Designing a minibinder against a Lactococcus universal stress protein

A phenylalanine projects from a strand of the target, a universal stress protein from Lactococcus, and offers a binder its aromatic ring. The same site includes two helical lysines and a long loop that mixes nonpolar and acidic side chains.

Target sequence: MHKQYKNILVAVDGSEQSYNAVYEAIETAKRNEAKLTVLTVKEVNRYYDEFDMSVVDTSKINAVAESILCQVDKLNTDGVEIQEKDMFGDPKKAILKYAKENEIDIIFIGVTGKGMIDKFFIGSTTQYVVNHATCNVMVVR

Starting minibinder, 65 residues: SPPPFKVKLEPGMSPEQVLEKMLEELREYNPELAREVERLIEEKDMEPYEAIGQLMEMVNEYRNQ

Folding the sequences together gives this model.
Amino acid sequence: MHKQYKNILVAVDGSEQSYNAVYEAIETAKRNEAKLTVLTVKEVNRYYDEFDMSVVDTSKINAVAESILCQVDKLNTDGVEIQEKDMFGDPKKAILKYAKENEIDIIFIGVTGKGMIDKFFIGSTTQYVVNHATCNVMVVR
Amino acid sequence: SPPPFKVKLEPGMSPEQVLEKMLEELREYNPELAREVERLIEEKDMEPYEAIGQLMEMVNEYRNQ
């Protein structure tokens, strides 16, 4: 099958499987001469346990996102052109919203995300994306 | 610099409840900023987690300008 992808999205959350998905997306972008967007989603609900007593501060969340994208840059040893994006939100909704709004023709996503210990199950974010995406989805181990 | 923005949350609040509490406090803290946040939420049809993040980022920018 010679499906040519021109507009590729990969979601990354710092898990090993998400970095594996980044590697596969980079190789696919090279072979297809495709535009590649790397998206990391900043979830507010579990990074701040101080909402009730302290200054609202996004520096920690932003630093984690920056660290993830820095690791993506290190995986990009061949210097493929990558558009890096971060957004606040719910990962499953943000990935789908971005893909629809930017005419993404394939989504790369890890089989599980950060915090999952059972590699025999598809993570809830990945399952939701597979079930609701209107483009192809590549699930990467 | 502006004073700290603080929000007292209760255990078990939904993201919708957290957002409404944050907006309520923001209206008192900086009414103009609250109006800007509310406008963006409506314009971009933000879900609650997205809106919370937008609010936090805009408050952080205001305090660190």

Every complex described here is a computed model, and every binding outcome is a prediction drawn from such models rather than a measurement.

Target residues are always labelled as such, and all others belong to the binder. The starting design docks mainly through helix 3. Glu57 rests on that phenylalanine, target Phe88, and hydrogen-bonds to target Thr58. Tyr49, Ile52 and Met56 gather around target Val44, while Glu50 forms a salt bridge with target Lys97. Each candidate is built from, and compared with, the best design so far, called the reference.

1. With F5Y/G53D, the binder likely ranks far below the reference. In the reference, loop residue Phe5 lies against target Val56, and Gly53 in helix 3 grazes target Val44 and Phe88. The candidate cannot be placed reliably. Aspartate may force bulk and charge into a tight nonpolar spot, although the hydroxyl added at position 5 could also contribute.

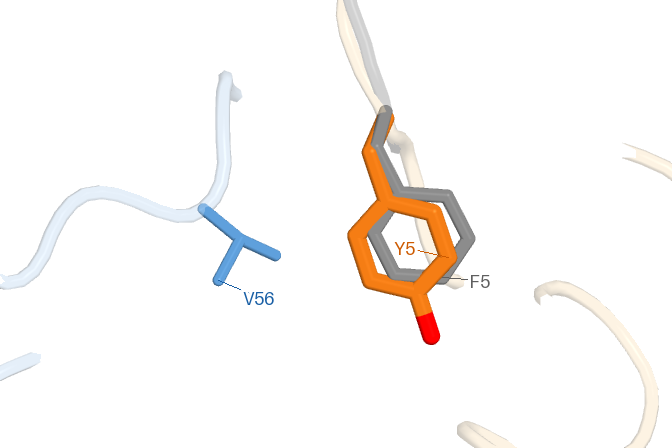
F5Y overlaid on the reference pose near target Val56, with the old side chain gray, the new one orange and the target's residues blue. Dashes in these pictures mark polar contacts in a single prediction; the text counts only contacts that most of the models share.

2. For this binder, V7R/E50K is predicted to hinder binding severely. Loop residue Val7 only brushes target Met53, whereas Glu50 pairs with target Lys97. No dependable pose remains, plausibly because lysine at position 50 turns an attraction into a repulsion.

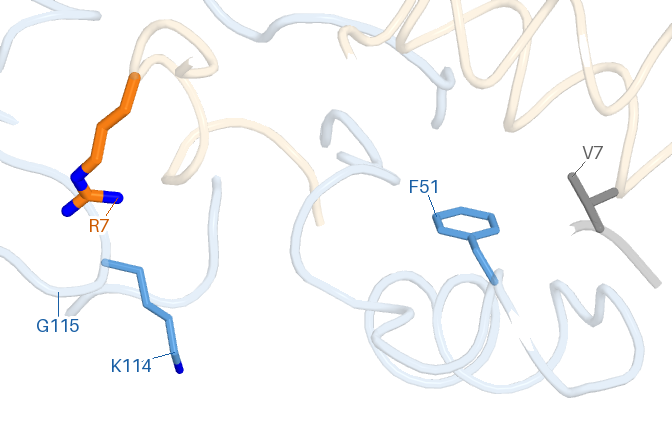
V7R overlaid on the reference pose, with target Phe51, Lys114 and Gly115.

3. Assuming the binder acquires E47S/E50A, the complex is expected to be much less stable. Loop residue Glu47 hydrogen-bonds to the backbone of target Asp90, and Glu50 reaches target Lys97. Both replacements are probably too short to span these gaps, and the model finds no convincing arrangement.

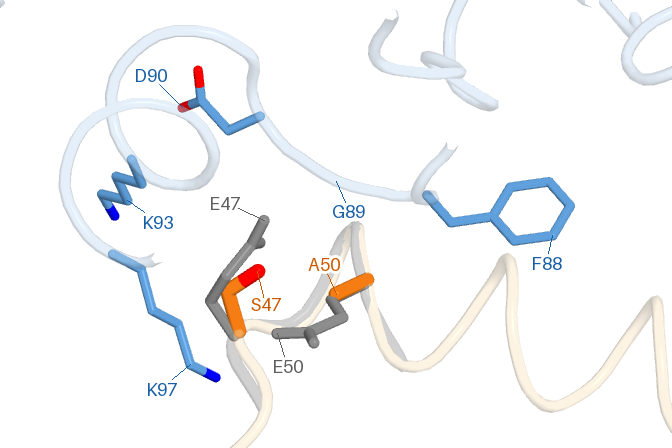
E47S/E50A overlaid on the reference pose, with target Phe88, Asp90, Lys93 and Lys97.

4. For F5E/E47M/E57D, the predicted outcome is a loss of affinity. Position 5 lets go of target Val56, and Met47 trades the bond to target Asp90 for packing against target Lys93 and Lys97. Asp57 keeps target Thr58 and Phe88 and adds a hydrogen bond to target Asn62. The N-terminal loop also gains contacts, including a backbone bond from Val7 to target Phe51, but the losses apparently weigh more.

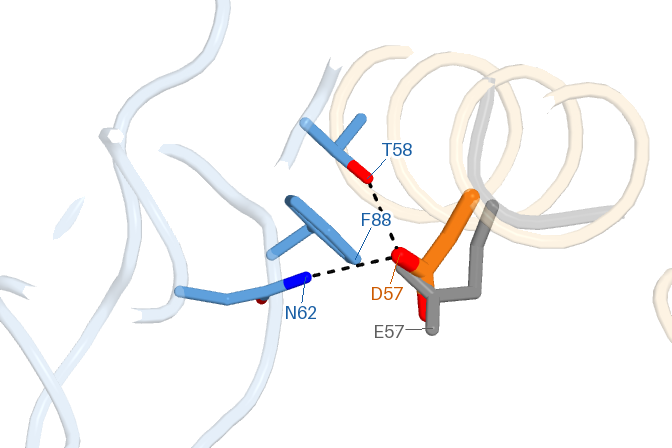
E57D with target Thr58, Asn62 and Phe88.

5. With K6R/M22E/E47R, the binder likely falls far below the reference. Lys6 skims target Met53 and Ser54, Met22 in helix 1 has no steady target partner, and Glu47 bonds to target Asp90. The new pose is uncertain. Arginine at 47 may be repelled by the target's lysines, and a charge at 22 may disturb the binder's own packing.

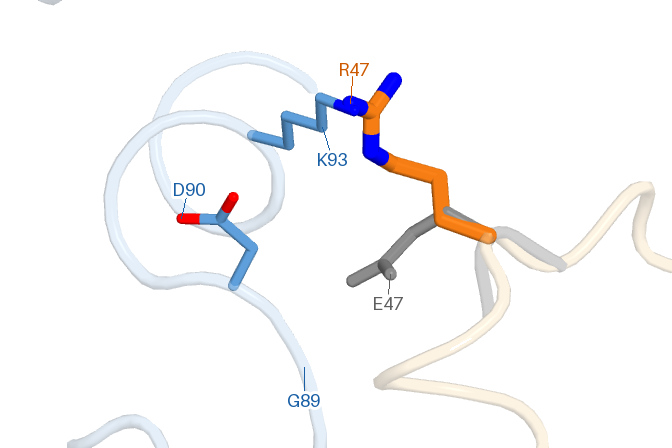
E47R overlaid on the reference pose, with target Gly89, Asp90 and Lys93.

6. L9Y/G53D is predicted to hinder binding greatly. Loop residue Leu9 makes only glancing contact with target Phe51, and the candidate has no trustworthy pose. Aspartate again replaces the glycine facing target Val44 and Phe88, which strengthens the suspicion that it fits poorly, without isolating its effect.

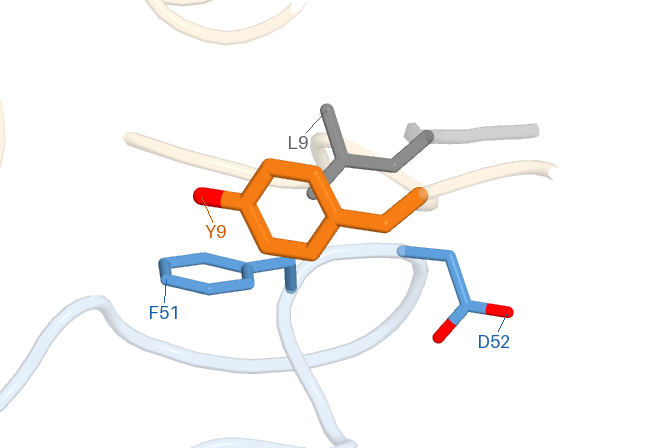
L9Y overlaid on the reference pose, with target Phe51 and Asp52.

7. If the binder acquires V7S/E57Q/N60D, the modelled complex becomes more stable. Gln57 keeps target Thr58 and Phe88 and adds a hydrogen bond to target Asn62. In helix 3, Asn60 hardly reaches the target, but Asp60 bonds to both the backbone and side chain of target Thr58 and packs against target Asp57 despite their like charges. Ser7 has no steady contact and Phe5 leaves target Val56, while Glu50 gains target Phe88 and Arg63 bonds to the backbone of target Ser54 and Val56. The richer hydrogen bonding plausibly explains the gain, and this candidate becomes the reference.

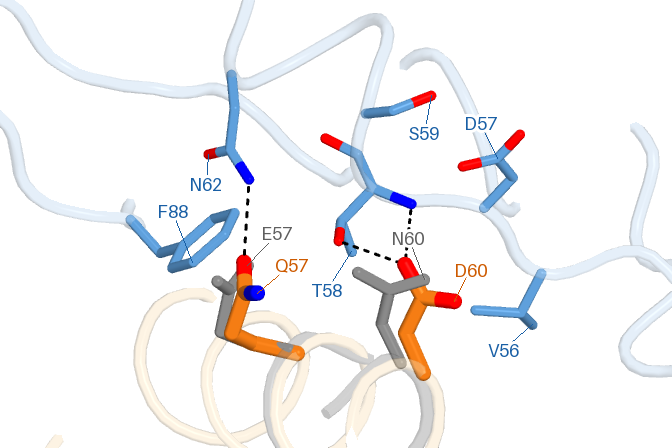
E57Q/N60D with target Asp57, Thr58, Asn62 and Phe88.

8. For F5T/Y49T/E50V, the prediction is a large loss of affinity. In the new reference, Phe5 touches target Met53, Tyr49 covers target Asn45 and Gly89, and Glu50 spans target Phe88 and Lys97. The short, branched replacements probably cannot cover the same surface, and no reliable pose emerges.

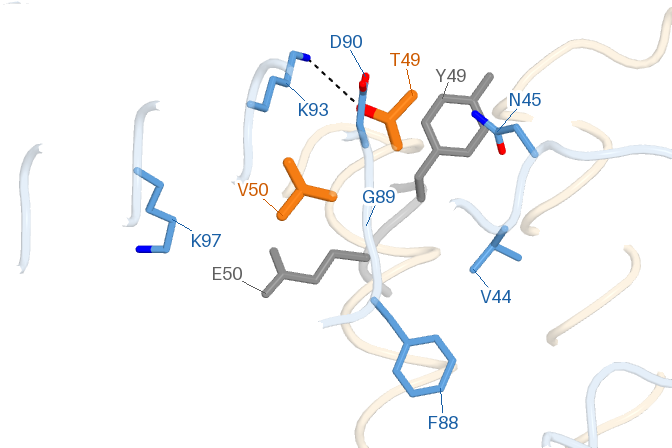
Y49T/E50V with target Asn45, Phe88, Gly89 and Lys97.

9. With F5M/S7V/Q54N, the binder likely ranks above the reference. Met5 keeps the contact with target Met53, the restored Val7 brushes target Phe51 and Met53, and Asn54 in helix 3 grazes target Phe88 as glutamine does. Met56 gains packing against target Phe51, which may help, but these small changes explain little. All three substitutions are carried forward.

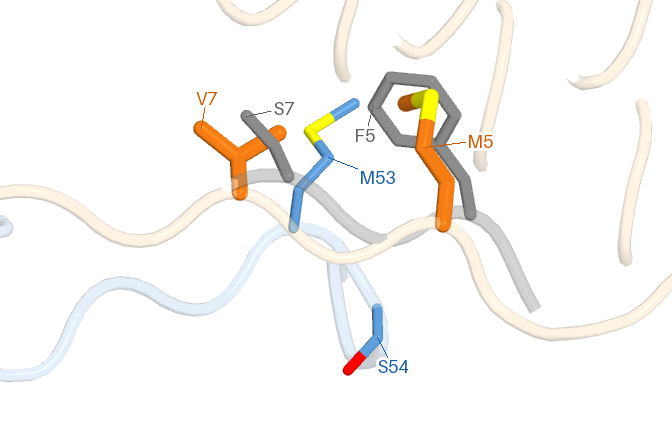
F5M/S7V with target Met53 and Ser54.

10. For this binder, L55Y/D60N is expected to hinder binding severely. Asn60 keeps a hydrogen bond to target Thr58 but loses the one to its backbone, along with the packing on target Asp57. Met22 and Met56 leave target Phe51, and Val59 leaves target Val56. Position 55 in helix 3 has no steady target contact before or after, so any harm from tyrosine is presumably indirect.

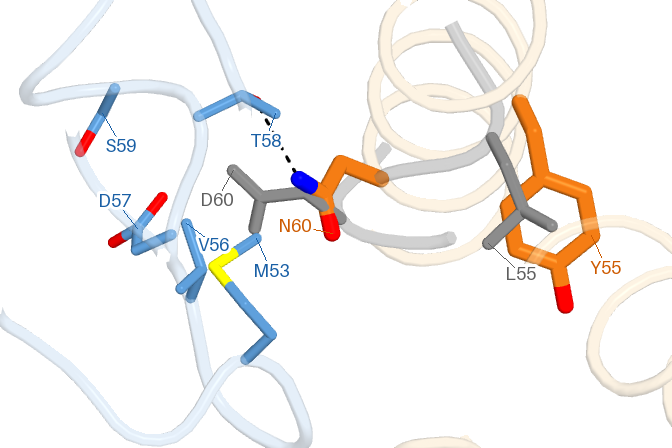
L55Y/D60N with target Val56, Asp57 and Thr58.

11. Assuming the binder acquires Y49N/I52M, the complex is predicted to be about as stable as before. Tyr49 lies across target Val44, Asn45 and Gly89, whereas Asn49 bonds to the backbone of target Asn45 and rests on target Gly89 and Asp90. Met52 keeps target Val44. The pose shifts, and new backbone bonds to target Ser54 and Val56 may offset those lost at target Lys97. The reference is unchanged.

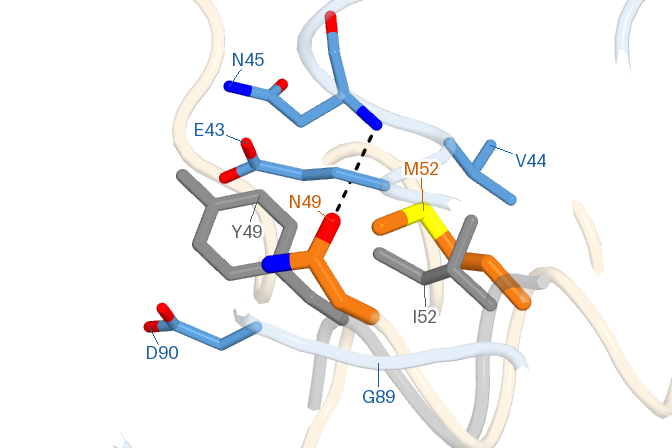
Y49N/I52M with target Val44, Asn45, Gly89 and Asp90.

12. For P4T/K6H/Y49R, the computed outcome is a large loss of affinity. Pro4 rests on target Ser54, Lys6 skims target Asp52, and Tyr49 covers the patch around target Asn45. The candidate has no settled pose. Arginine may suit that patch poorly, and removing proline may loosen the binder's loop.

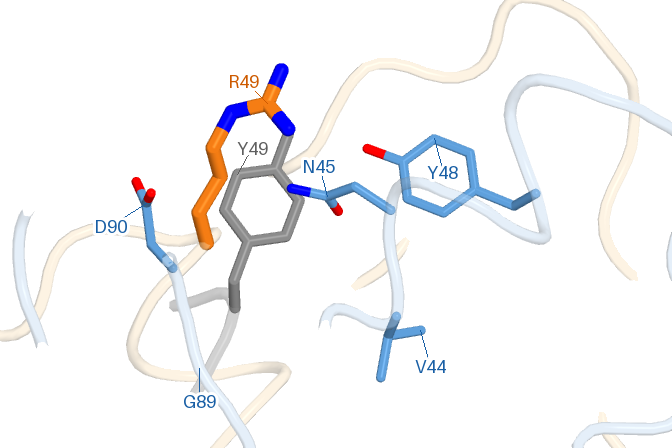
Y49R with target Val44, Asn45, Tyr48, Gly89 and Asp90.

13. With M22W/E47R/E50W, the binder likely ranks far below the reference. Met22 now lies against target Phe51 and Met53, while Glu47 and Glu50 hold target Asp90 and Lys97, respectively. The model cannot place the candidate with confidence. Crowding by the tryptophans and positive charge near the target's lysines are both possible causes.

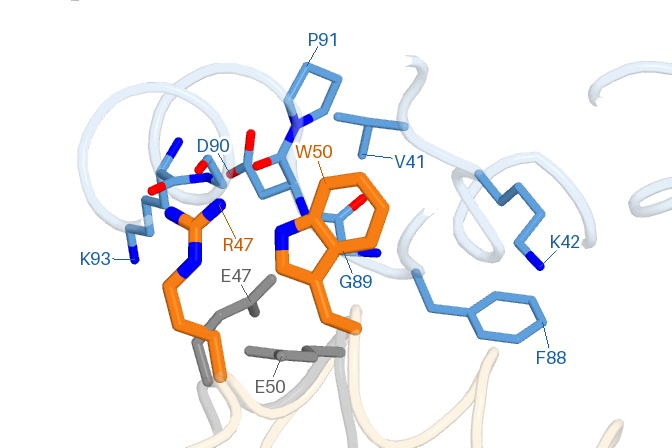
E47R/E50W overlaid on the reference pose, with target Phe88, Asp90 and Lys93.

14. Y49D/G53S/M56F is predicted to hinder binding greatly. All three positions face target Val44, and Met56 also meets target Phe51, Val56 and Thr58. No credible pose survives. Adding a charge and enlarging two neighbours probably spoils the fit of helix 3 against this largely nonpolar surface.

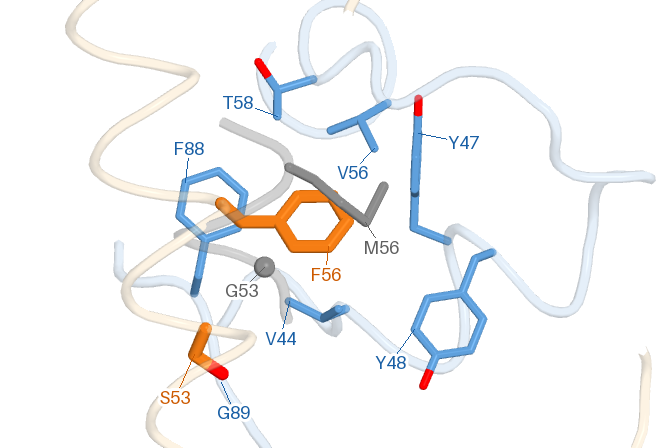
G53S/M56F with target Val44, Val56, Thr58 and Phe88.

15. If the binder acquires Y49H/E50Y/G53W, the complex is expected to be far less stable. The original residues together cover the surface from target Val44 across to target Phe88 and Lys97. The new contacts cannot be determined, but tryptophan in place of glycine could well prop the helix away from the target.

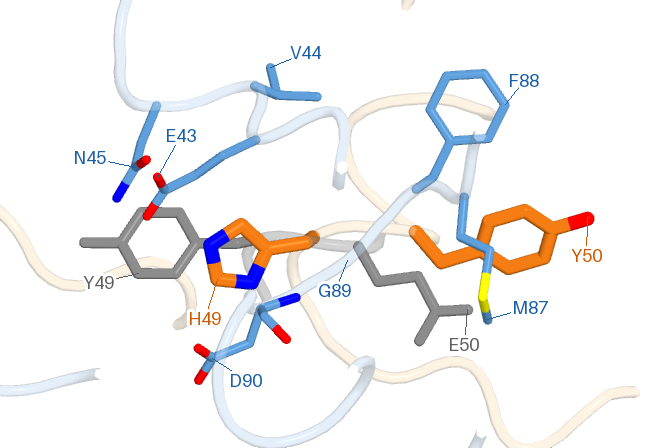
Y49H/E50Y with target Val44, Asn45, Phe88 and Gly89.

16. For D45R/E47I/E50R, the predicted outcome is a steep loss of affinity. Loop residue Asp45 engages target Lys97 through a backbone hydrogen bond, Glu50 pairs with the same lysine, and Glu47 bonds to target Asp90. Removing three acids and adding two arginines probably makes this region repel the target's lysines, and no clear pose results.

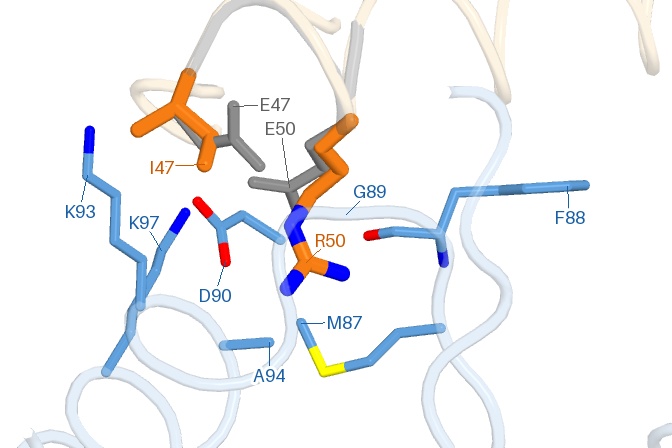
E47I/E50R overlaid on the reference pose, with target Phe88, Asp90, Lys93 and Lys97.

17. With M5F/D60N, the binder likely ranks alongside the reference. Phe5 gives up target Met53 and only skims target Ser54 to Val56, while Asn60 retains just a hydrogen bond to target Thr58. As the pose shifts, Met22 and Met56 leave target Phe51, but Leu9, Pro11 and Val18 pick up target Met53, Phe51 and Tyr48, perhaps compensating. Asn60 thus seems tolerable here, which casts suspicion on L55Y in candidate 10. The reference stays.

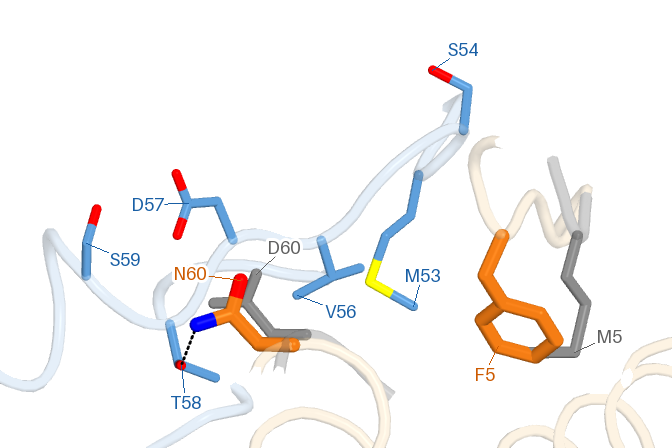
M5F/D60N with target Met53, Val56, Asp57 and Thr58.

18. For this binder, M22F/E50M is predicted to help binding. Position 22 moves from target Phe51 and Met53 to target Tyr48 and Val56, good partners for an aromatic ring. Met50 loses the salt bridge but lies against target Phe88 and Lys97, suggesting that a long, flexible side chain can serve without a charge. Met5 gains packing and a backbone bond with target Val56, and Lys6 meets target Val55. These gains apparently outweigh the lost contacts of Asp45, Met56 and Arg63 with target Lys97, Phe51 and Ser54. Both substitutions enter the reference.

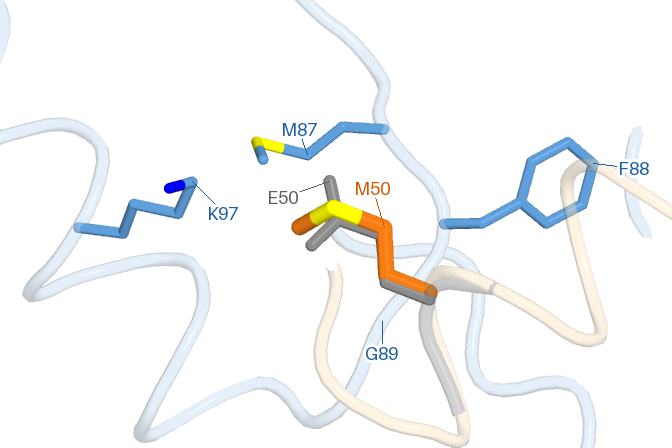
E50M with target Met87, Phe88, Gly89 and Lys97.

19. Assuming the binder acquires M5L/Y49Q/Q57E, the modelled complex is less stable. Leu5 preserves the contacts with target Val56, and Gln49 keeps tyrosine's partners while adding a bond to the backbone of target Val44. Glu57 stays on target Phe88 but loses its hydrogen bonds to target Thr58 and Asn62, and Asp60 leaves target Asp57. This weakened polar network is the likeliest cause, and the substitutions are not kept.

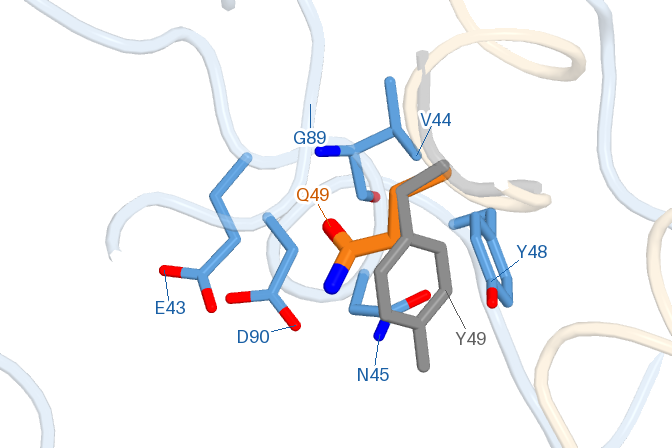
Y49Q with target Val44, Asn45, Gly89 and Asp90.

The best design overall is candidate 18, which carries F5M/M22F/E50M/Q54N/E57Q/N60D. It is predicted to bind far better than the start, and its interface is modelled with confidence.

Final sequence: SPPPMKVKLEPGMSPEQVLEKFLEELREYNPELAREVERLIEEKDMEPYMAIGNLMQMVDEYRNQ

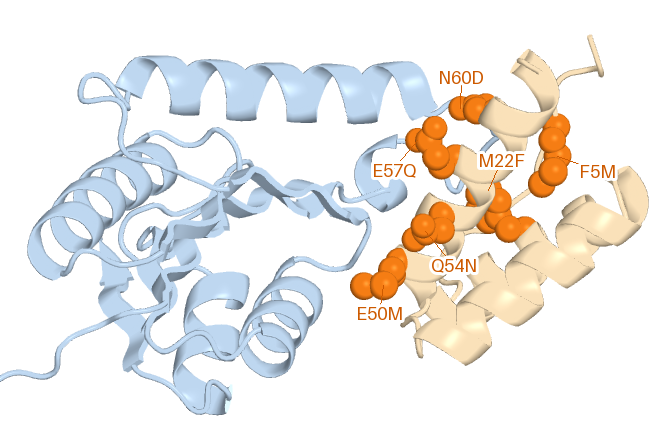
The whole final complex, with the target pale blue, the binder pale orange and the side chains that differ from the start as orange spheres.

Every candidate changes several residues, so preferences at single positions are inferences. The predictions favor a helix 3 with a close-fitting, largely nonpolar face: Tyr49, Ile52 and Met56 around target Val44, glycine at 53, and a long, unbranched side chain such as methionine at 50, against target Phe88 and Lys97. Asparagine at 49 with methionine at 52 is tolerated. Hydrogen bonds flank this face, from Glu47 to the backbone of target Asp90, from Gln57 to target Thr58 and Asn62, and from Asp60 to target Thr58.

Along the target's long loop, the predictions favor an aromatic residue at 22 against target Tyr48 and Val56, and nonpolar residues at 5 and 7 whose backbones pair with target Val56 and Ser54. They disfavor designs that replace Gly53 or Glu47, put positive charge at 47, 49 or 50, place a short or aromatic side chain at 50, or add bulk at 55.